The target is a GyrI-like small molecule binding domain-containing protein.

Target sequence: MDREKCCPRLDKGEWDKKEFVWEEKPFYRTKYRSAFYIPLNLGGVVKKAMDEISGRDLIPEQVMMLSKEESMFSSTLLVSIKEDAGADDLPREKLSGKYLAMLFEGSYKETGKWVKEIENYLEEKGKRADELLFWYVTCPKCIKRYGGAQTVIFAKTG

Starting binder: NSFPELFFMAMEEIKQEMIKYMKEPEKNFEKLEDVAESAETLLKEAIPEYLDLFDTEEELKKLEEMKKEVEKEYNKAVEILEKLKQ

Predicted complex (target, then binder):
Amino acid sequence: MDREKCCPRLDKGEWDKKEFVWEEKPFYRTKYRSAFYIPLNLGGVVKKAMDEISGRDLIPEQVMMLSKEESMFSSTLLVSIKEDAGADDLPREKLSGKYLAMLFEGSYKETGKWVKEIENYLEEKGKRADELLFWYVTCPKCIKRYGGAQTVIFAKTG
Amino acid sequence: NSFPELFFMAMEEIKQEMIKYMKEPEKNFEKLEDVAESAETLLKEAIPEYLDLFDTEEELKKLEEMKKEVEKEYNKAVEILEKLKQ
């Protein structure tokens, strides 16, 4: 079932305040452009990424699309792929470490508030975030059609 | 803020950054080049992609007005960047 305009609804019990340990977890690596809080070409970038991943039979059970800001107008997009030692030219990045995931509901504008919430949560546990990765689960079209937006923020803690 | 309002803010930011860097384009060559690429992406990809999220006549009218403003500054930026590459 592929509804281009429908995004998954994540369960808070699976994604909020959950720690993940990744060991060379593979991602397809690409870039997209954004301004302010608006991705400018993410739809096309995601379509191309998914076509390439699908064409190599690398679509995992759970697709995650993690964003990391590179500059004022550019972000890295990491799309999860199956763990496969494939001999191909797909651009990959592998992530290793401990990551705390927290799930938030609300407008993209609240990202600063959510970062503070994560920082406070980690501080209470004697930890700090080395890196933040953002999974904007719900695209603008799905927000308009179905309401509500989910964002998962991954904080690297070790 | 609604999606159209956020989108207009992004358009305004791109426009204003181009204007800013064009004041001293030799100094700001790389920054001007970068924001001009974002303006191009906005005009060619973002506006068509998000057009159906603009519902009212007022929103569509403002989108067209701001598109023209961004296009105007983008065209100036491209001309300057091409000259500086020579």
């Amino acid at each position: 079932m592929d509804r281009e305009k429908c995004c998954p609804r994540l369960d808070k019990g699976e994604w909020d305040k959950k720690e993940f340990v990744w060991e060379e977890k593979p991602f397809y690596r690409t870039k997209y452009r954004s301004a302010f809080y608006i991705p400018l070409n993410l739809g096309g970038v995601v379509k191309k990424a998914m076509d390439e991943i699908s064409g190599r039979d690398l679509i995992p059970e759970q697709v995650m699309m993690l964003s990391k800001e590179e500059s004022m107008f550019s972000s890295t997009l990491l799309v999860s792929i199956k763990e496969d030692a494939g001999a191909d030219d797909l651009p990959r990045e592998k992530l290793s470490g401990k990551y705390l995931a927290m799930l938030f509901e609300g407008s993209y504008k609240e990202t600063g508030k959510w970062v503070k919430e994560i920082e406070n949560y980690l501080e209470e546990k004697g930890k700090r975030a080395d890196e933040l990765l953002f999974w904007y689960v719900t695209c603008p079209k799905c927000i308009k059609r179905y309401g509500g937006a989910q964002t998962v923020i991954f904080a690297k803690t070790g | 803020n609604s999606f159209p309002e956020l989108f207009f803010m992004a358009m305004e930011e791109i426009k204003q950054e181009m204007i800013k860097y064009m004041k001293e384009p030799e100094k700001n060559f790389e920054k001007l080049e970068d924001v001009a690429e974002s303006a191009e992406t906005l005009l060619k990809e973002a506006i068509p992609e998000y057009l159906d999220l603009f519902d009212t006549e007022e929103e569509l009218k403002k989108l067209e007005e701001m598109k023209k403003e961004v296009e105007k500054e983008y065209n100036k930026a491209v001309e300057i960047l091409e000259k500086l590459k020579q």

Nothing here comes from a binding experiment: every structure and every effect is a prediction.

In the first helix-and-loop contact under test, binder S38 hydrogen bonds to the target's R33 and rests against its F73. Before S38E goes on an order sheet, does it hurt binding? Yes, predicted binding suffers badly, and the mutant has no reliable modelled position on the target. A glutamate beside an arginine looks attractive on paper, but it is much longer than serine and costly to shield from water. It probably cannot fit so close to the F73 ring. The starting design remains the current lead.

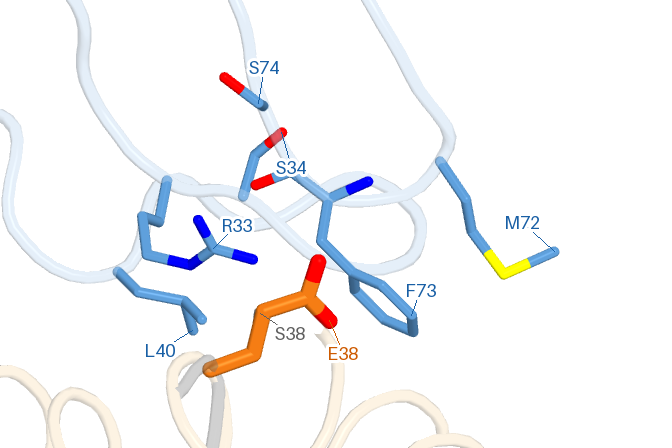
S38E, laid onto the earlier design's pose near target R33, L40 and F73, with the old side chain in gray, the new one in orange and target residues in blue. Throughout, dashed lines are the polar contacts of just the one model drawn; the discussion ignores those that don't recur across predictions.

Binder F7, on the first helix, leans on target I38, while V35, on the second, touches target F73. Might F7W and V35Y together make a weaker binder? Yes, a much weaker one, by prediction. No convincing complex emerges. Both mutations enlarge a hydrophobic side chain that already meets the target, so crowding is plausible, though either one could be responsible.

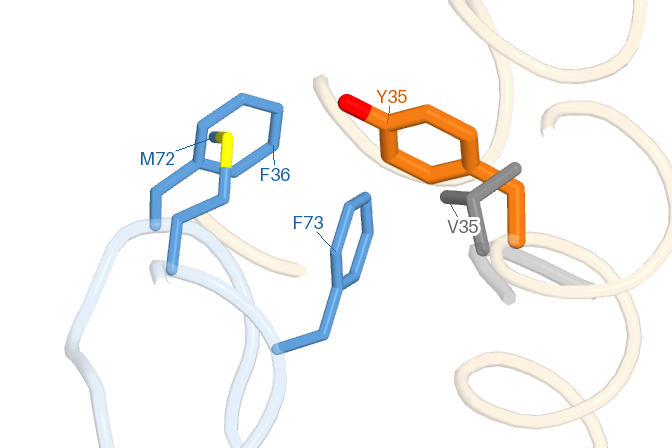
V35Y, shown with target F36, M72 and F73.

On the second helix, binder E49 forms a salt bridge with target K141, along with a hydrogen bond involving the backbone. Would E49R tighten or loosen the grip? Loosen it considerably, according to the prediction, which leaves the binder's placement uncertain. The likely reason is charge: arginine turns an attraction to the lysine into a repulsion, beside a target helix that also carries K144 and R145.

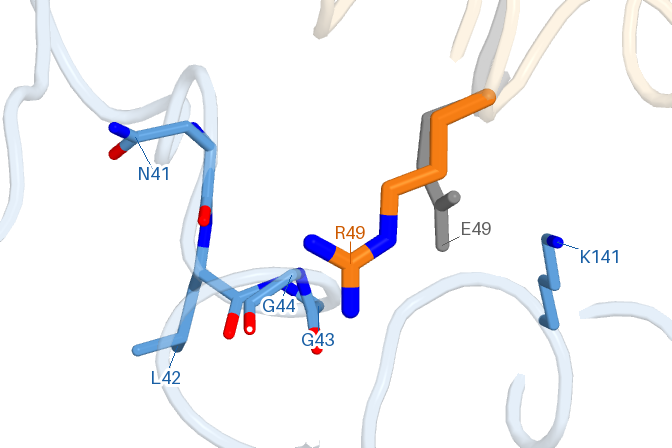
E49R, laid onto the earlier design's pose near target N41 and K141.

Binder D55 sits in the loop after the second helix and pairs with target K144. Does binding get worse or better with D55E? Most likely neither, as the two designs are predicted to perform about equally. The glutamate keeps the salt bridge, although elsewhere binder L6 loses touch with target K109. A loop residue and a flexible lysine can presumably absorb the extra carbon as long as the charge stays. The mutation is not carried forward.

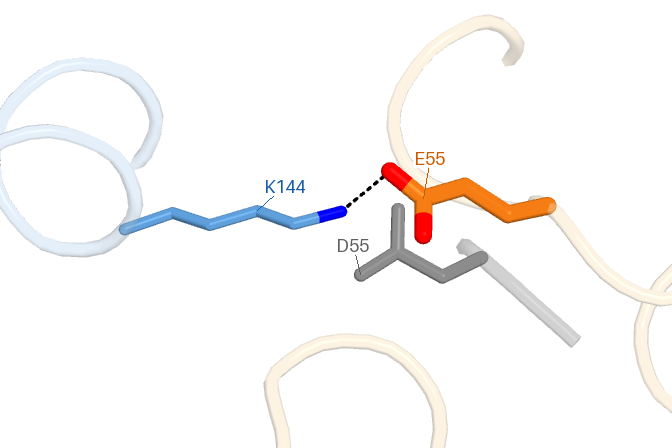
D55E, shown with target K144.

Binder Y50, late in the second helix, hydrogen bonds to the backbone of target P39 and lies against target P140. Does Y50V undermine what the current lead does well? Yes, severely, in the prediction, and the mutant finds no dependable binding position. Valine has neither tyrosine's hydroxyl nor a flat ring to set against proline, so it probably gives up both interactions at once.

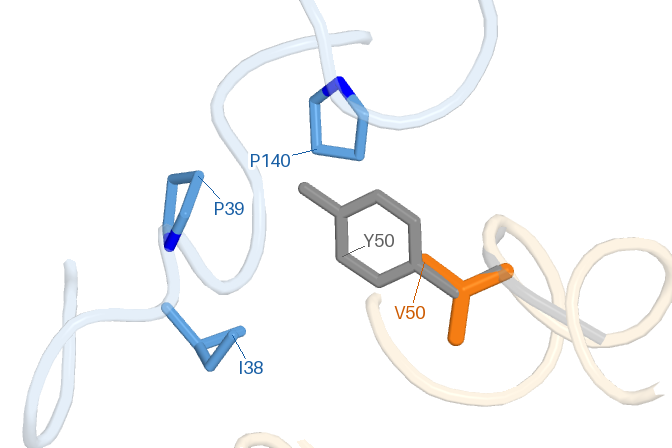
Y50V, laid onto the earlier design's pose near target I38, P39 and P140.

Midway along the second helix, binder T41 nestles among the target's R33, L40 and N41. Does T41H make the binder stickier? No, it is predicted to be far less sticky. The histidine still touches the same residues, but the first helix pays a price: binder L6 and A10 lose target I38, and binder E17 loses target M72. The larger ring may act as a wedge, keeping its own neighbours while shifting the rest of the binder.

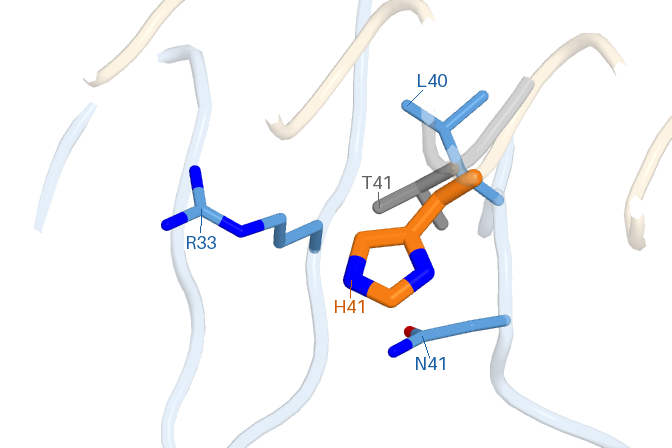
T41H, shown with target R33, L40 and N41.

Back to binder S38, the serine that meets target R33 and F73. Would ordering S38W mean accepting a loss of binding? Yes, the predicted loss is large, and no trustworthy arrangement of the two proteins appears. Tryptophan can stack well with both arginine and phenylalanine, but only given room. Since this neutral ring fares as poorly as glutamate, size looks like the common problem.

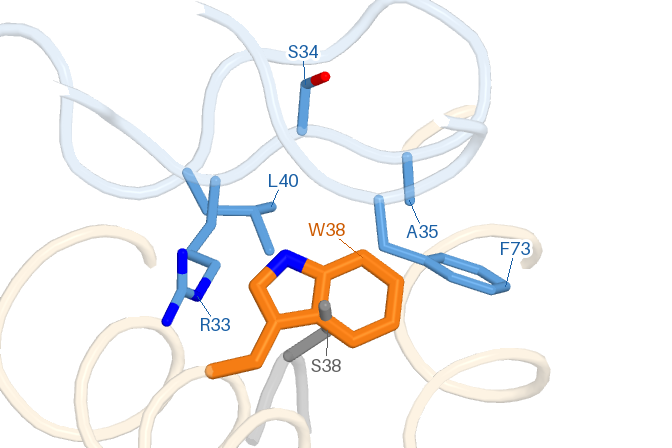
S38W, shown with target R33, A35, L40 and F73.

The next mutant pairs S38Y, at that same serine, with Y50W, at the tyrosine that meets target P39 and P140. Is this a weaker binder? Yes, it is expected to be far weaker, with its position on the target unresolved. Tyrosine at 38 may crowd the site as the other large residues seem to. Tryptophan at 50 stays aromatic but cannot offer a hydrogen bond from the same place. Their separate effects are unknown.

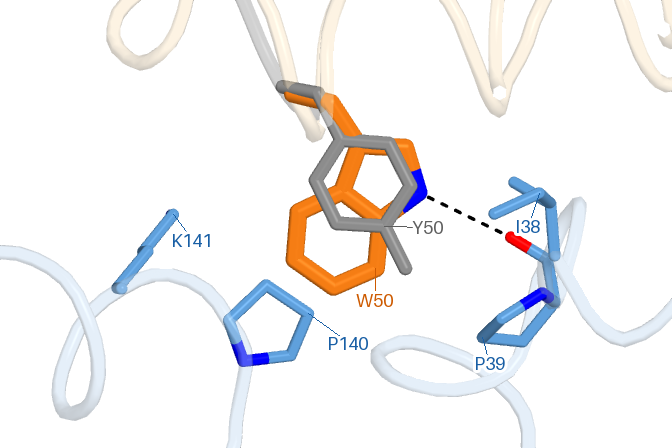
Y50W, shown with target I38, P39, P140 and K141.

Near the start of the first helix, binder F3 touches target I38 and P140. On the second, binder D34 holds target R33 through a salt bridge and a backbone hydrogen bond. Would F3A with D34S tighten or loosen the grip? Loosen it sharply, the prediction says, and no well-defined complex remains. One mutation removes a hydrophobic ring and the other a complementary charge. Either loss, or both, could explain the result.

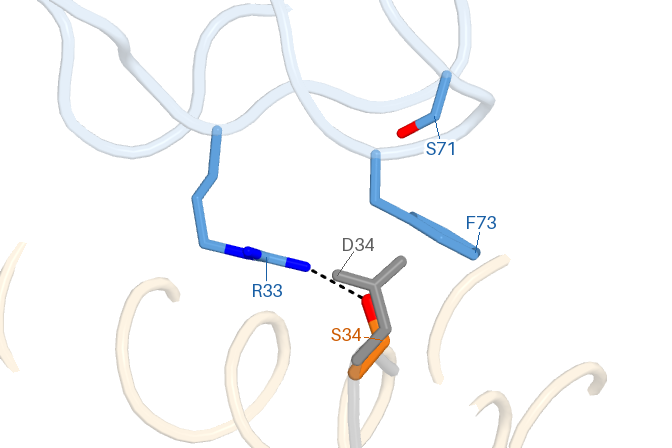
D34S, shown with target R33, S71 and F73.

Binder N1, at the tip of the chain, lies against target K109, and D34 is the aspartate paired with target R33. Is binding worse or better with N1W and D34R? Much worse, most likely: the modelled binder has no settled position. Arginine at 34 would face another arginine, which makes repulsion a reasonable suspect. Both mutants that remove this aspartate do poorly, but each carries a second mutation, so neither isolates its role.

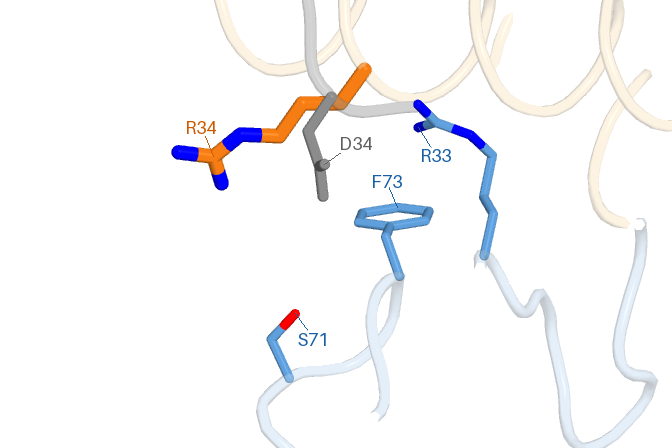
D34R, shown with target R33, S71 and F73.

Does S38H, replacing the binder serine beside target R33 and F73, undermine the current lead? Yes, predicted binding falls steeply. Locally the histidine looks busy. It hydrogen bonds to target R33 and the backbone of F73, and presses against both residues as well as L40. Yet binder L6 loses target I38, and binder E17 loses target M72 and F73. As with T41H, extra bulk on the second helix seems to push the first out of place, so a richer set of local contacts can accompany a poorer overall fit.

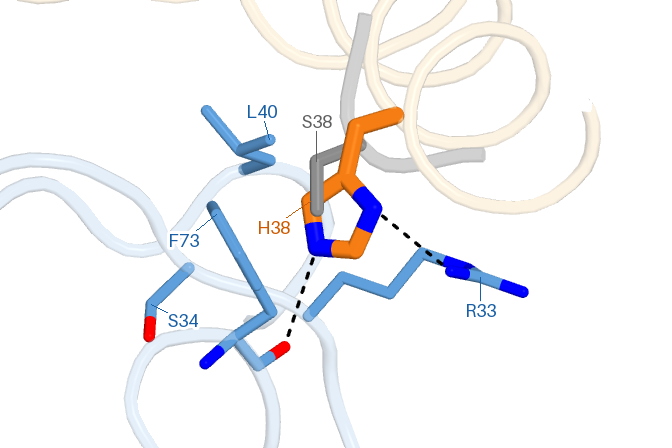
S38H, shown with target R33, L40 and F73.

Two positions on the first helix change together next: binder P4, which has no lasting contact with the target, and E17, which lies against target M72 and F73. Do P4A and E17Y make the binder stickier? Yes, stickier by prediction, and this mutant becomes the current lead with both mutations kept. Y17 meets the same methionine and phenylalanine, while A4 still makes no steady contact. Elsewhere, binder L6 gains target F36, and binder D34 adds a hydrogen bond to target S71. An aromatic ring plausibly suits the greasy patch better than a charged glutamate, and alanine may steady the start of the helix. The credit cannot be divided between them.

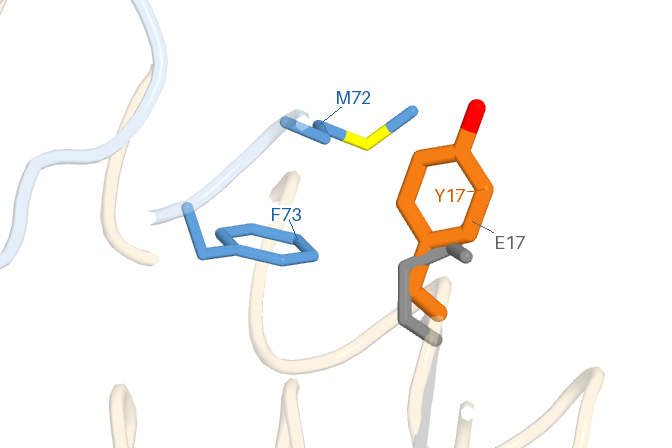
E17Y, shown with target M72 and F73.

One helical turn earlier, binder E13 touches target F36 and hydrogen bonds to its backbone. Would adding E13L to the order hurt binding? No, the predicted effect is essentially neutral. The leucine gives up F36 and settles against target M72 and F73 instead. This looks like an even trade of a hydrogen bond for hydrophobic contact, and the current lead keeps its glutamate.

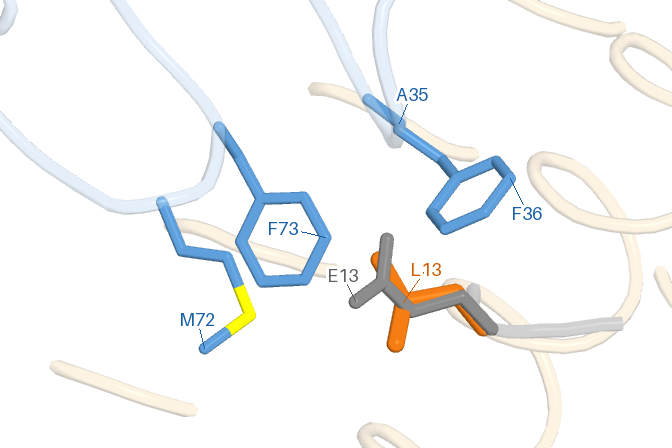
E13L, shown with target A35, F36, M72 and F73.

In the current lead, binder S38 still hydrogen bonds to target R33 and rests on F73. Might S38A make it a weaker binder? Not weaker; it is predicted to be stronger, and the mutation joins P4A and E17Y in a new current lead. Alanine drops the hydrogen bond and keeps the F73 contact. Binder E13 now reaches F73 too, and binder D52 gains a salt bridge with target R145. Given how glutamate, tryptophan and histidine fare, this appears to be a tight spot where a small, nonpolar, helix-friendly residue lets the proteins sit closer. The hydrogen bond may be dispensable because binder D34 and E37 already engage R33.

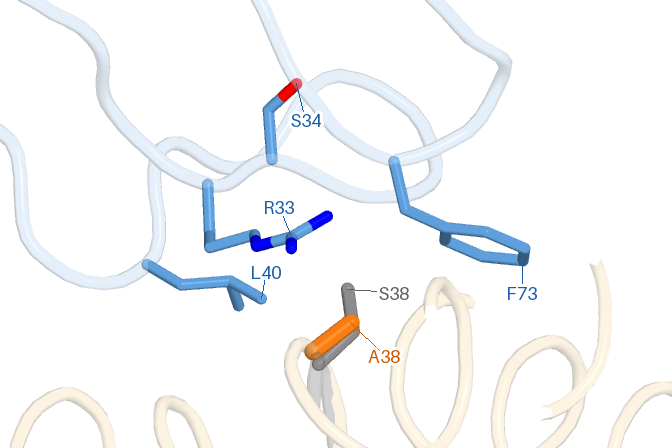
S38A, shown with target R33, L40 and F73.

Binder Y50 holds target P39 and P140, and nearby D52 has that new salt bridge to target R145. Would Y50L with D52A tighten or loosen the grip? The prediction is a far looser grip. L50 only grazes target L40, and A52 scarcely reaches target K144. Binder F3 and L6 lose target I38, and L6 also loses F36. New contacts form, from binder L6 to target Y108, Y17 to target F36 and E45 to target N41, but they apparently do not compensate. The result fits the earlier replacements of Y50, though the missing salt bridge may contribute. Neither mutation is kept.

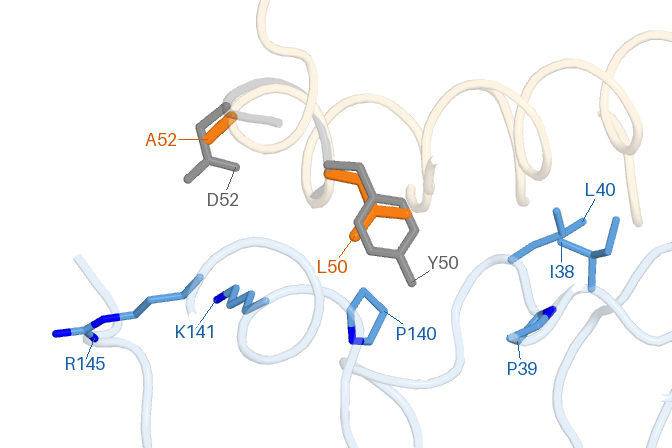
Y50L and D52A, shown with target P39, L40, P140 and R145.

The best design overall carries P4A, E17Y and S38A. It is predicted to bind far better than the starting design, with a confidently modelled interface.

Final binder: NSFAELFFMAMEEIKQYMIKYMKEPEKNFEKLEDVAEAAETLLKEAIPEYLDLFDTEEELKKLEEMKKEVEKEYNKAVEILEKLKQ

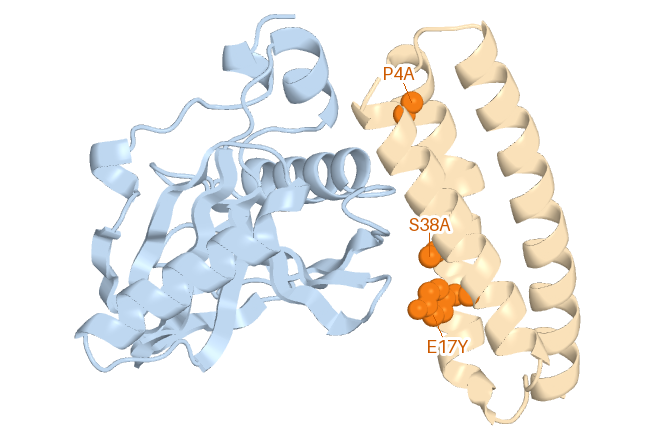
The whole final complex, with the target in pale blue, the binder in pale orange and the side chains that differ from the start as orange spheres.

For this target, the predictions favor a helical binder that covers its hydrophobic loops closely. Binder F3, L6, F7, M9 and A10 cover target A35, F36 and I38, while L42 and A46 meet target L40. Target F73 is surrounded by binder I14, V35, A38 and Y17, the last introduced together with A4. Position 38 does best as a small alanine, and position 41 prefers threonine to histidine. Position 50 favors tyrosine, which supplies a ring for target P140 and a hydrogen bond to the backbone of P39.

Around that core, the predictions favor acidic side chains facing the target's positive charges: binder D34 and E37 at R33, E49 near K141, D55 at K144 and D52 at R145. Position 55 accepts either acid, and position 13 accepts glutamate or leucine. The changes to avoid are added bulk at 38 or 41, loss of the tyrosine at 50, and a positive charge at 49 and probably at 34.